# Designing a minibinder against a bacterial DNA-directed DNA polymerase

Target, a bacterial DNA-directed DNA polymerase: MNTFVAIDVETTGLSPARGARVIEIAAVKMEQGQVIAEFCSLIQVGVPVSAATTGVHGITTAMLAGQPAPGEIWPQFIWFIEHHPIVAHNAPFDMRFVHSELQRLGLSMANPSHCTLRLGRRKYPRLPNHKLEYLAQHVLGKLPPEIQLHRALGDARLTAMVWEEMRRE

Starting binder: QKKEEEKLKLLKSFLRLLQKRAKKRGRDVDIDVENMDLEEVVKELVEAMELFAASSSDDPPDSGFYLRFKDPEKQFRAFVESVQ

This is the structural model for those sequences.
């Protein structure tokens, strides 16, 4: 209840079943309304990033060169999240990708998950949309200026803040 | 016994990731991680994380692996002492 981990992923596509991979993972650990830890990395997956995909998140194939491999990152991610509940905006998407990457390595996780998109639609059904930026502006009043949107760490930070505020209501 | 060895292995892997990042940023890092015990690894991890925090407040994710704890020494000491 008091501690949770907000996550966000950037990927090479929309479906791990069709070969899409996680190329950036971020996790923000919140305790009693405060950020107590953060984890983030680009991941060298050996699959090129298309120009269309780069247009979404700004990550290019060249940016992945020299970055840690999945086997160097995912065991560390598992340690970082511990047993805490996971929070993501559109959690089925992020969790499907995370489970797929873990399965490739013979790893698994059983943490419960919550979805800010689902909760936002329930609490604020009359909003024009429930994209993270729009929901955050509604819930928080103003986006924090230091957050770089559309990258995993910035989006995970924003998700953590939105969840913390919505669950108090 | 096995759990302590697994903890050491995990912490060494974190340290190697942080060293890789330091080398990419131009720092001269020449530390033999393989033969460290738990106490040595924890000390090196805390120092490495404090150096990264001091060198930049806004490191972008595209600069590599990023890990921040509010209190790194407390975090790693608690892990070493845990029973899992």
């Amino acid at each position: 209840m008091n501690t949770f981990v907000a996550i966000d992923v950037e990927t090479t596509g929309l479906s791990p079943a069709r070969g899409a991979r996680v190329i950036e993972i971020a996790a923000v650990k919140m305790e009693q309304g405060q950020v107590i830890a953060e984890f983030c990395s680009l991941i060298q997956v050996g699959v090129p990033v298309s120009a269309a995909t780069t247009g979404v998140h700004g990550i290019t194939t060249a940016m992945l060169a020299g970055q840690p491999a999945p086997g160097e990152i995912w065991p560390q991610f598992i340690w970082f999240i511990e047993h805490h509940p996971i929070v993501a905006h559109n959690a089925p998407f992020d969790m499907r990708f995370v489970h797929s990457e873990l399965q490739r390595l013979g790893l698994s996780m059983a943490n419960p998950s919550h979805c800010t998109l689902r909760l936002g639609r329930r609490k604020y059904p009359r909003l024009p949309n429930h994209k993270l930026e729009y929901l955050a502006q509604h819930v928080l009043g103003k986006l924090p200026p230091e957050i770089q949107l559309h990258r995993a760490l910035g989006d995970a930070r924003l998700t953590a803040m939105v969840w913390e505020e919505m669950r108090r209501e | 016994q096995k759990k302590e060895e697994e903890k050491l292995k995990l912490l060494k892997s974190f340290l190697r990731l942080l060293q890789k990042r330091a080398k990419k940023r131009g720092r001269d890092v020449d530390i033999d991680v393989e033969n460290m015990d738990l106490e040595e690894v924890v000390k090196e991890l805390v120092e490495a994380m404090e150096l990264f925090a001091a060198s930049s407040s806004d490191d972008p994710p595209d600069s590599g692996f990023y890990l921040r704890f509010k209190d790194p020494e407390k975090q790693f000491r608690a892990f070493v002492e845990s029973v899992q």

All structures and binding changes here were computed, not measured in the lab.

## The binder's strand and its neighbors

The first variant, F14Y+L67K, had far weaker predicted binding than the starting design. The binder's F14, in helix 1, had rested against the target's Q76 and W79, and L67, on the strand, against the target's F39 and F80. The variant had no reliable placement, so its contacts could not be read. A charged lysine would plausibly sit poorly between those aromatic rings, though the tyrosine may have contributed.

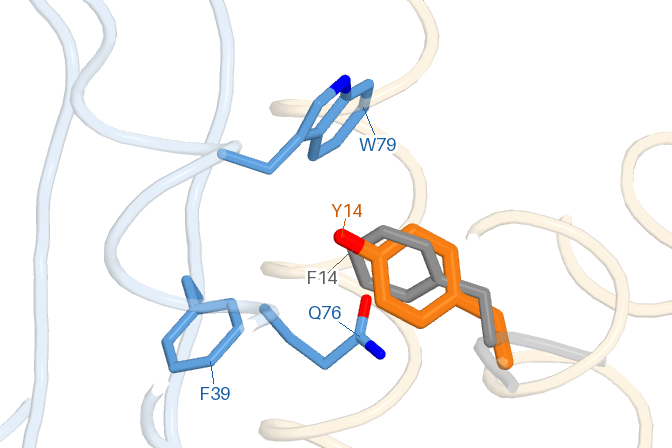
F14Y laid onto the parent's pose near target F39, Q76 and W79, with the old side chain gray, the new one orange and target residues blue. Dashes in these pictures mark polar contacts in a single prediction; the description keeps to bonds found in a majority of the models.

F14Q+K24R+F69N also ranked far lower. Again no dependable complex emerged. The binder's K24, in helix 1, had only grazed the target, but its F69, on the strand, had covered target A37, W79 and F80. Exchanging both phenylalanines for amides may have removed too much hydrophobic surface.

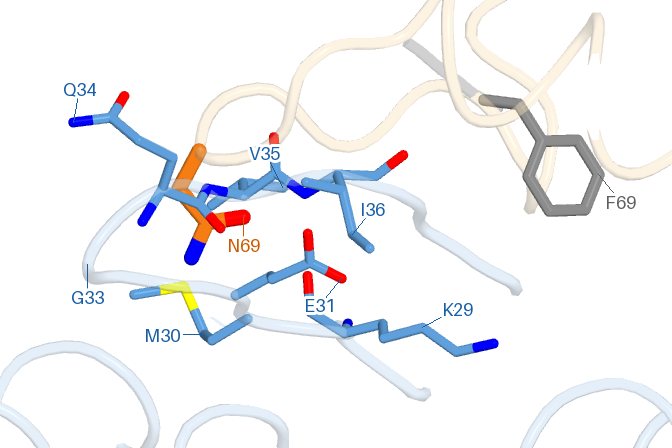
F69N laid onto the parent's pose, with target Q34, V35 and I36 among the residues drawn.

Predicted binding was greatly reduced with G64K+Y66G+L67E. The binder's G64 had been a marginal loop contact. Its Y66 had hydrogen-bonded to target E38, packed against C40 and L153, and paired with C40 backbone to backbone. No pose could be trusted, but glycine removes the ring and tends to destabilize strands, while glutamate brings charge to the hydrophobic site at binder position 67.

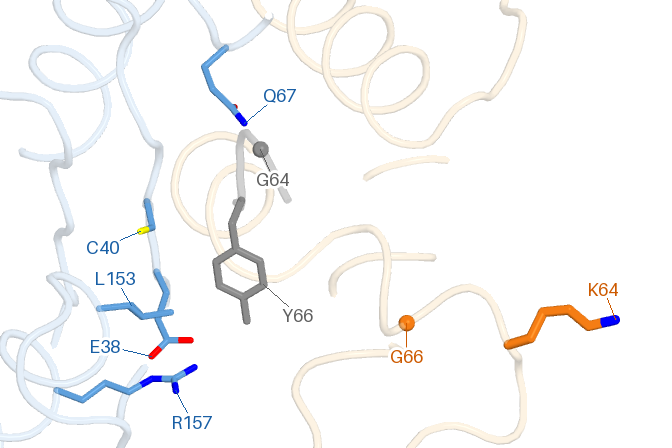
G64K and Y66G laid onto the parent's pose near target E38, C40, Q67 and L153.

L67H+F76W ranked far below the parent as well. The binder's F76, in helix 3, had leaned on target W79. With the variant's placement uncertain, either the polar histidine on the strand or the bulkier tryptophan could have been responsible.

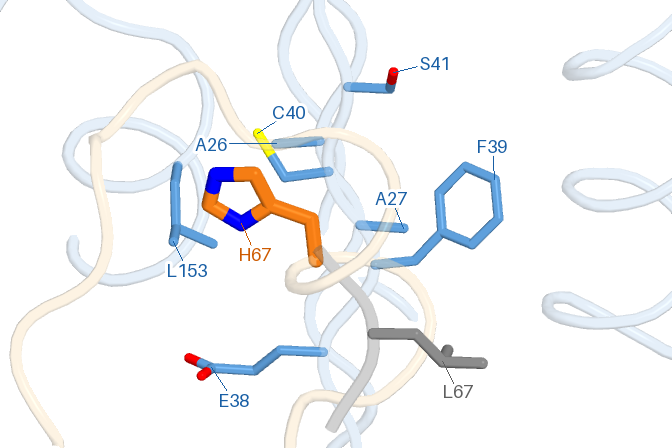
L67H laid onto the parent's pose near target E38, F39 and C40.

For L10Y+K20A+L67K, predicted binding was much weaker. In helix 1, the binder's L10 had touched target W79, while K20 had made little contact. This variant also lacked a credible pose. It shared L67K with the first, casting suspicion on the lysine without isolating it.

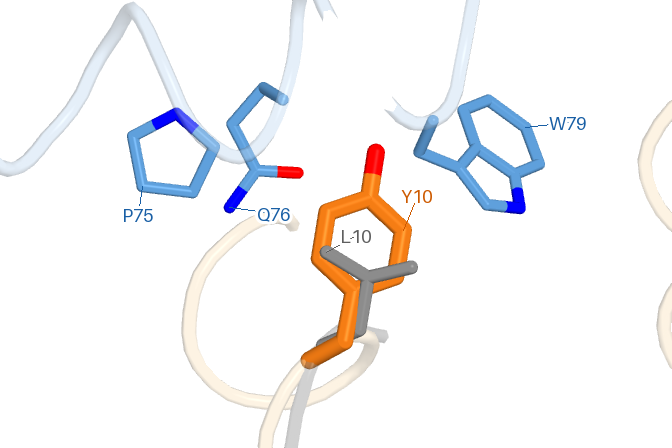
L10Y laid onto the parent's pose beside target P75, Q76 and W79.

## Around the target's W79

L11F+F14Q improved predicted binding and became the parent. The binder's L11 had made no lasting contact, whereas F11 reached target W79. Q14 kept the old packing against target Q76 and W79 and added a hydrogen bond to Q76. Binder L10 also gained contacts with target P75 and Q76, although the salt bridge from binder R68 to target E38 disappeared.

The pair may have divided the work, with a ring for the tryptophan and an amide for the glutamine. F14Q had appeared in a much weaker prediction earlier, so its companions evidently mattered.

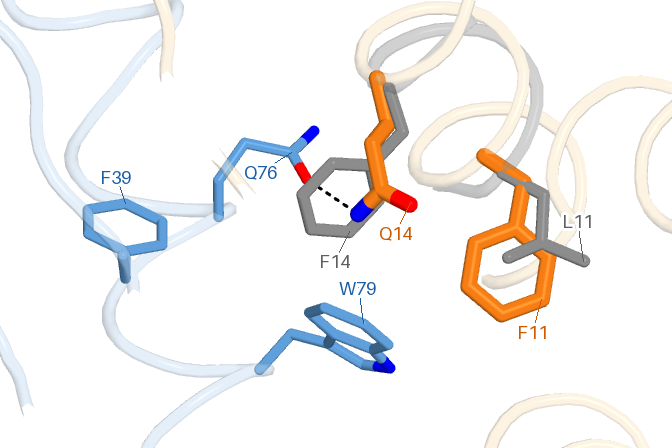
L11F and F14Q with target F39, Q76 and W79.

With R25A+F69L+F76L, predicted binding was far stronger, and all three replacements were carried forward. Binder position 25, in helix 1, had no steady contact before or after. Both new leucines still met target W79, though L69 gave up A37 and F80. Elsewhere, binder L17 gained packing with target Q76, binder Y66 with target E38, and binder Q75 hydrogen-bonded to the backbone of target I36. Binder K70 lost a hydrogen bond to target Q34.

Smaller side chains that stayed hydrophobic may have let the binder settle more closely, but no single replacement can be credited.

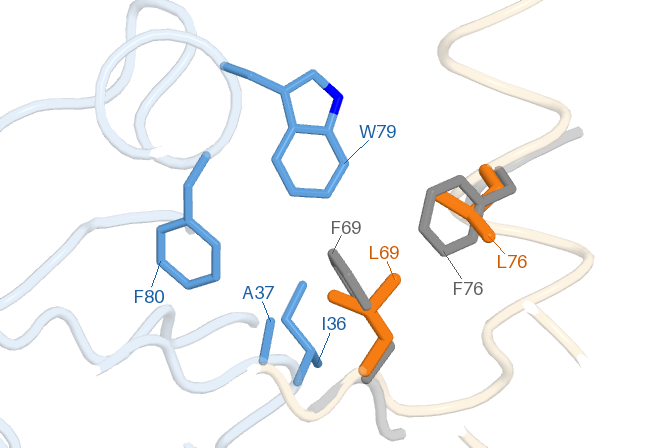
F69L and F76L with target I36, A37, W79 and F80.

## The binder's loop, strand and helix 3

P61Y+Q75E ranked lower than this new parent. In the binder's loop, P61 had no persistent contact, while Y61 packed against target L153 and hydrogen-bonded to R157. However, binder E75 lost the hydrogen bond to the backbone of target I36, perhaps because a carboxylate cannot donate one as glutamine can. Binder D62's backbone bond to target Q67 also went, along with some packing around Q76.

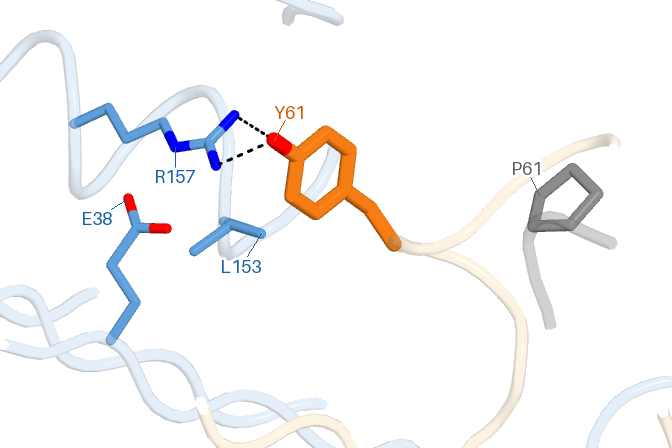
P61Y, with the old binder laid onto the new pose, near target E38, L153 and R157.

Predicted binding fell sharply with L10W+K24L+F65V. The binder's loop residue F65 had spanned target F39, I73 and Q76, but the shorter valine reached only F39. Binder W10 kept target Q76 and W79 and lost P75, while L24 had no steady contact. Binder F11 and Q14 both lost their packing against target W79, suggesting that the bulky tryptophan disturbed its neighbors.

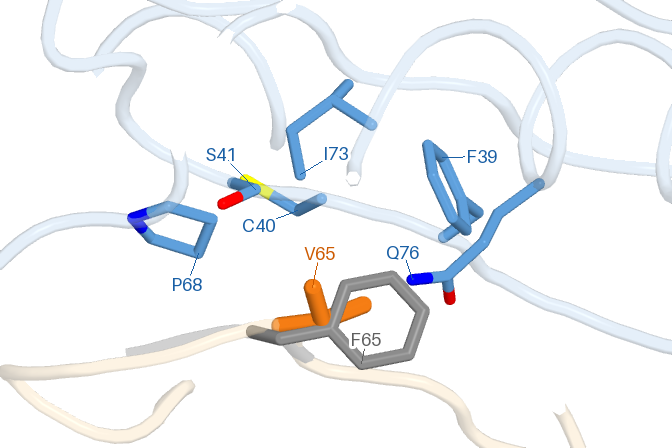
F65V with target F39, I73 and Q76 and nearby residues.

K20Y+Q75M+L76V ranked far lower. Binder Y20 gained a hydrogen bond to the backbone of target G66, which the lysine had only brushed. In helix 3, M75 traded its hydrogen bond to target I36 for packing, and V76 no longer held target W79. Since phenylalanine and leucine had both reached that ring, valine was probably too short.

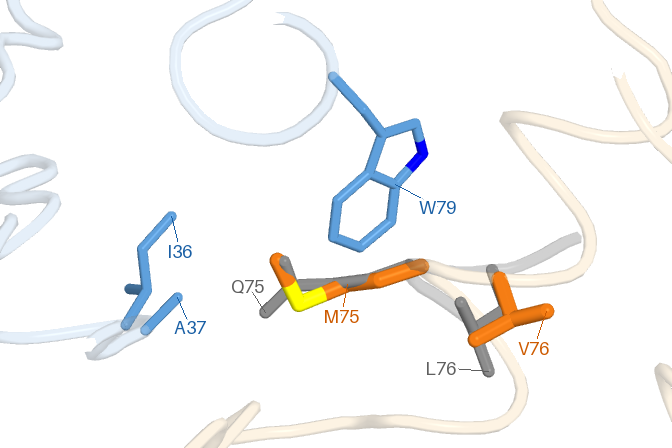
Q75M and L76V with target I36, A37 and W79.

G64S+L67T+R68K gave much weaker predicted binding. In the parent, binder G64 lay at the contact's fringe, L67 packed against target W79 and F80, and R68 paired with target E38 through the backbone. No reliable pose remained. Lysine could in principle keep that pairing, making the smaller, more polar threonine a likelier cause, though the loss of a flexible glycine could also matter.

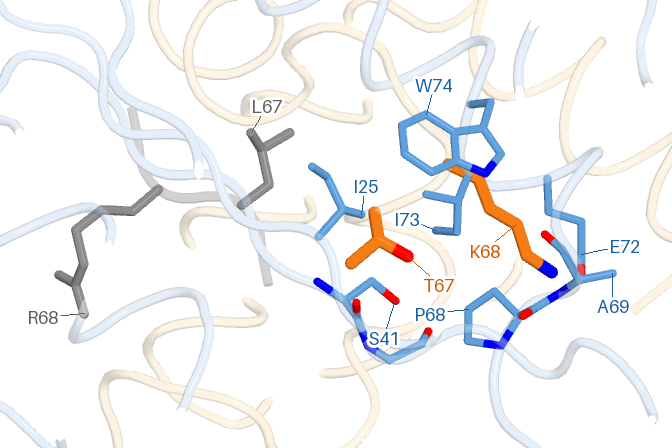
L67T and R68K laid onto the parent's pose, with target S41, L42 and I73 among the residues drawn.

Predicted binding was greatly reduced by L10A+F65W+Q75M. Binder A10 only skimmed target P75, Q76 and W79, where leucine had packed. W65 touched target S41 and hydrogen-bonded to Q76 but left F39 and I73, and M75 lost the bond to target I36. Neither valine nor tryptophan had reproduced the phenylalanine's contacts at binder position 65, suggesting a shape-sensitive site.

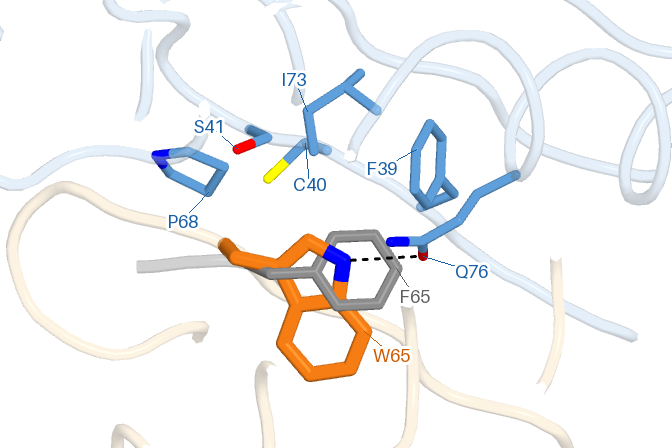
F65W with target F39, S41, I73 and Q76 and nearby residues.

## The target's P68 to F80 surface

L17F+R21K, both in helix 1, ranked far below the parent. Binder L17 had packed against target P68, E72 and Q76, whereas F17 missed Q76. Position 21 had no steady contact with either side chain. Binder Q14 lost its hydrogen bond to target Q76 and F65 its packing there, so the larger ring may have shifted the binder.

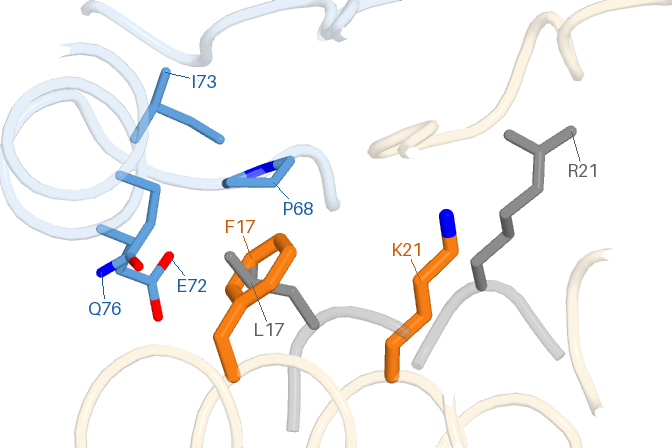
L17F and R21K with target P68, E72, I73 and Q76.

With S13F+D62R, predicted binding was far weaker. In helix 1, binder F13 packed against target P68, E72, I73 and Q76, far more than the serine had, but L17 lost P68 and E72, as if crowded out. In the loop, binder D62 had packed against target L42, bonded to Q67 through the backbone and formed a salt bridge with R151. R62 kept none of this, plausibly repelled by the target's arginine.

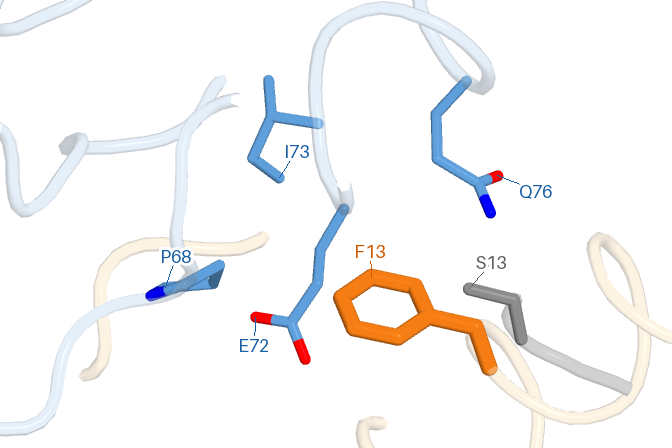
S13F with target P68, E72, I73 and Q76.

Y66M+L67R+K70W ranked far lower too. Methionine lacks the hydroxyl of binder Y66, which had hydrogen-bonded to target E38, and arginine put charge where L67 had met target W79 and F80. Binder K70, just past the strand, had packed and backbone-paired with target I36. Without a trustworthy pose, these effects could not be separated.

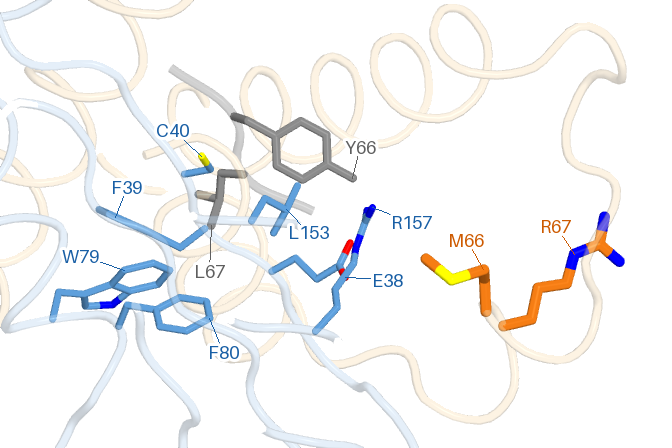
Y66M and L67R laid onto the parent's pose near target E38, C40, W79 and F80.

L17I+K24E greatly reduced predicted binding. Binder I17 kept only target P68, losing E72 and Q76, while E24 lost the lysine's faint contact. Hydrogen bonds from binder L10 and Q14 to target Q76, and from D62 to Q67, also vanished. Isoleucine branches nearer the backbone than leucine, which may have spoiled the fit despite their equal size.

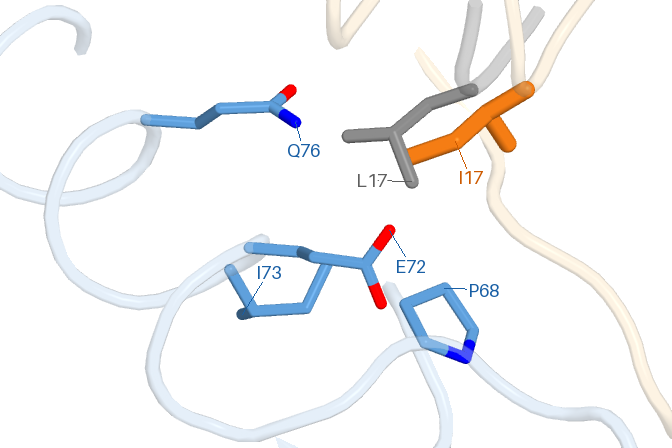
L17I with target P68, E72, I73 and Q76.

## The whole interface

The best design carried L11F+F14Q+R25A+F69L+F76L. It ranked far higher than the start and had a confidently predicted interface.

Final binder: QKKEEEKLKLFKSQLRLLQKRAKKAGRDVDIDVENMDLEEVVKELVEAMELFAASSSDDPPDSGFYLRLKDPEKQLRAFVESVQ

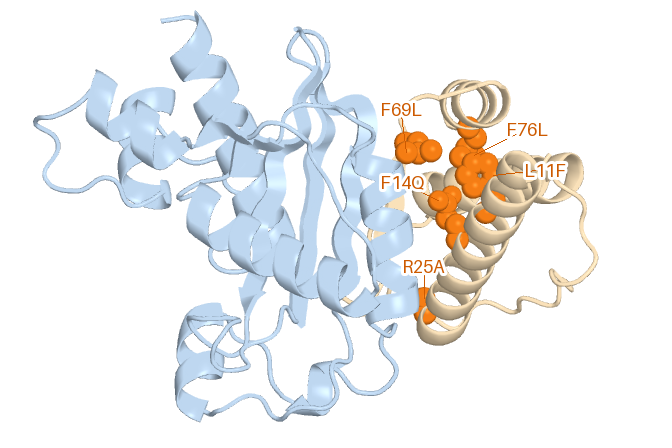
The final complex, with the target pale blue, the binder pale orange and side chains that differ from the start as orange spheres.

The predictions favor surrounding the target's W79 with hydrophobic side chains: binder L10, F11, L67, L69, L76 and F79. Next to it, target Q76 suits a hydrogen-bonding Q14, with the binder's L17 and F65 filling the adjacent surface. They also favor backbone pairing of binder Y66, R68 and K70 with target C40, E38 and I36, flanked by an acidic D62 facing target R151 and a hydrogen-bond donor, Q75, facing the backbone of target I36.

The clearest thing to avoid is a polar or charged residue at binder position 67, since every such variant lost a reliable pose. The predictions also disfavor reshaping binder L10, L17 or F65, shortening L76, or adding contacts at the expense of existing ones. Because replacements always came in groups, these preferences remain inferences.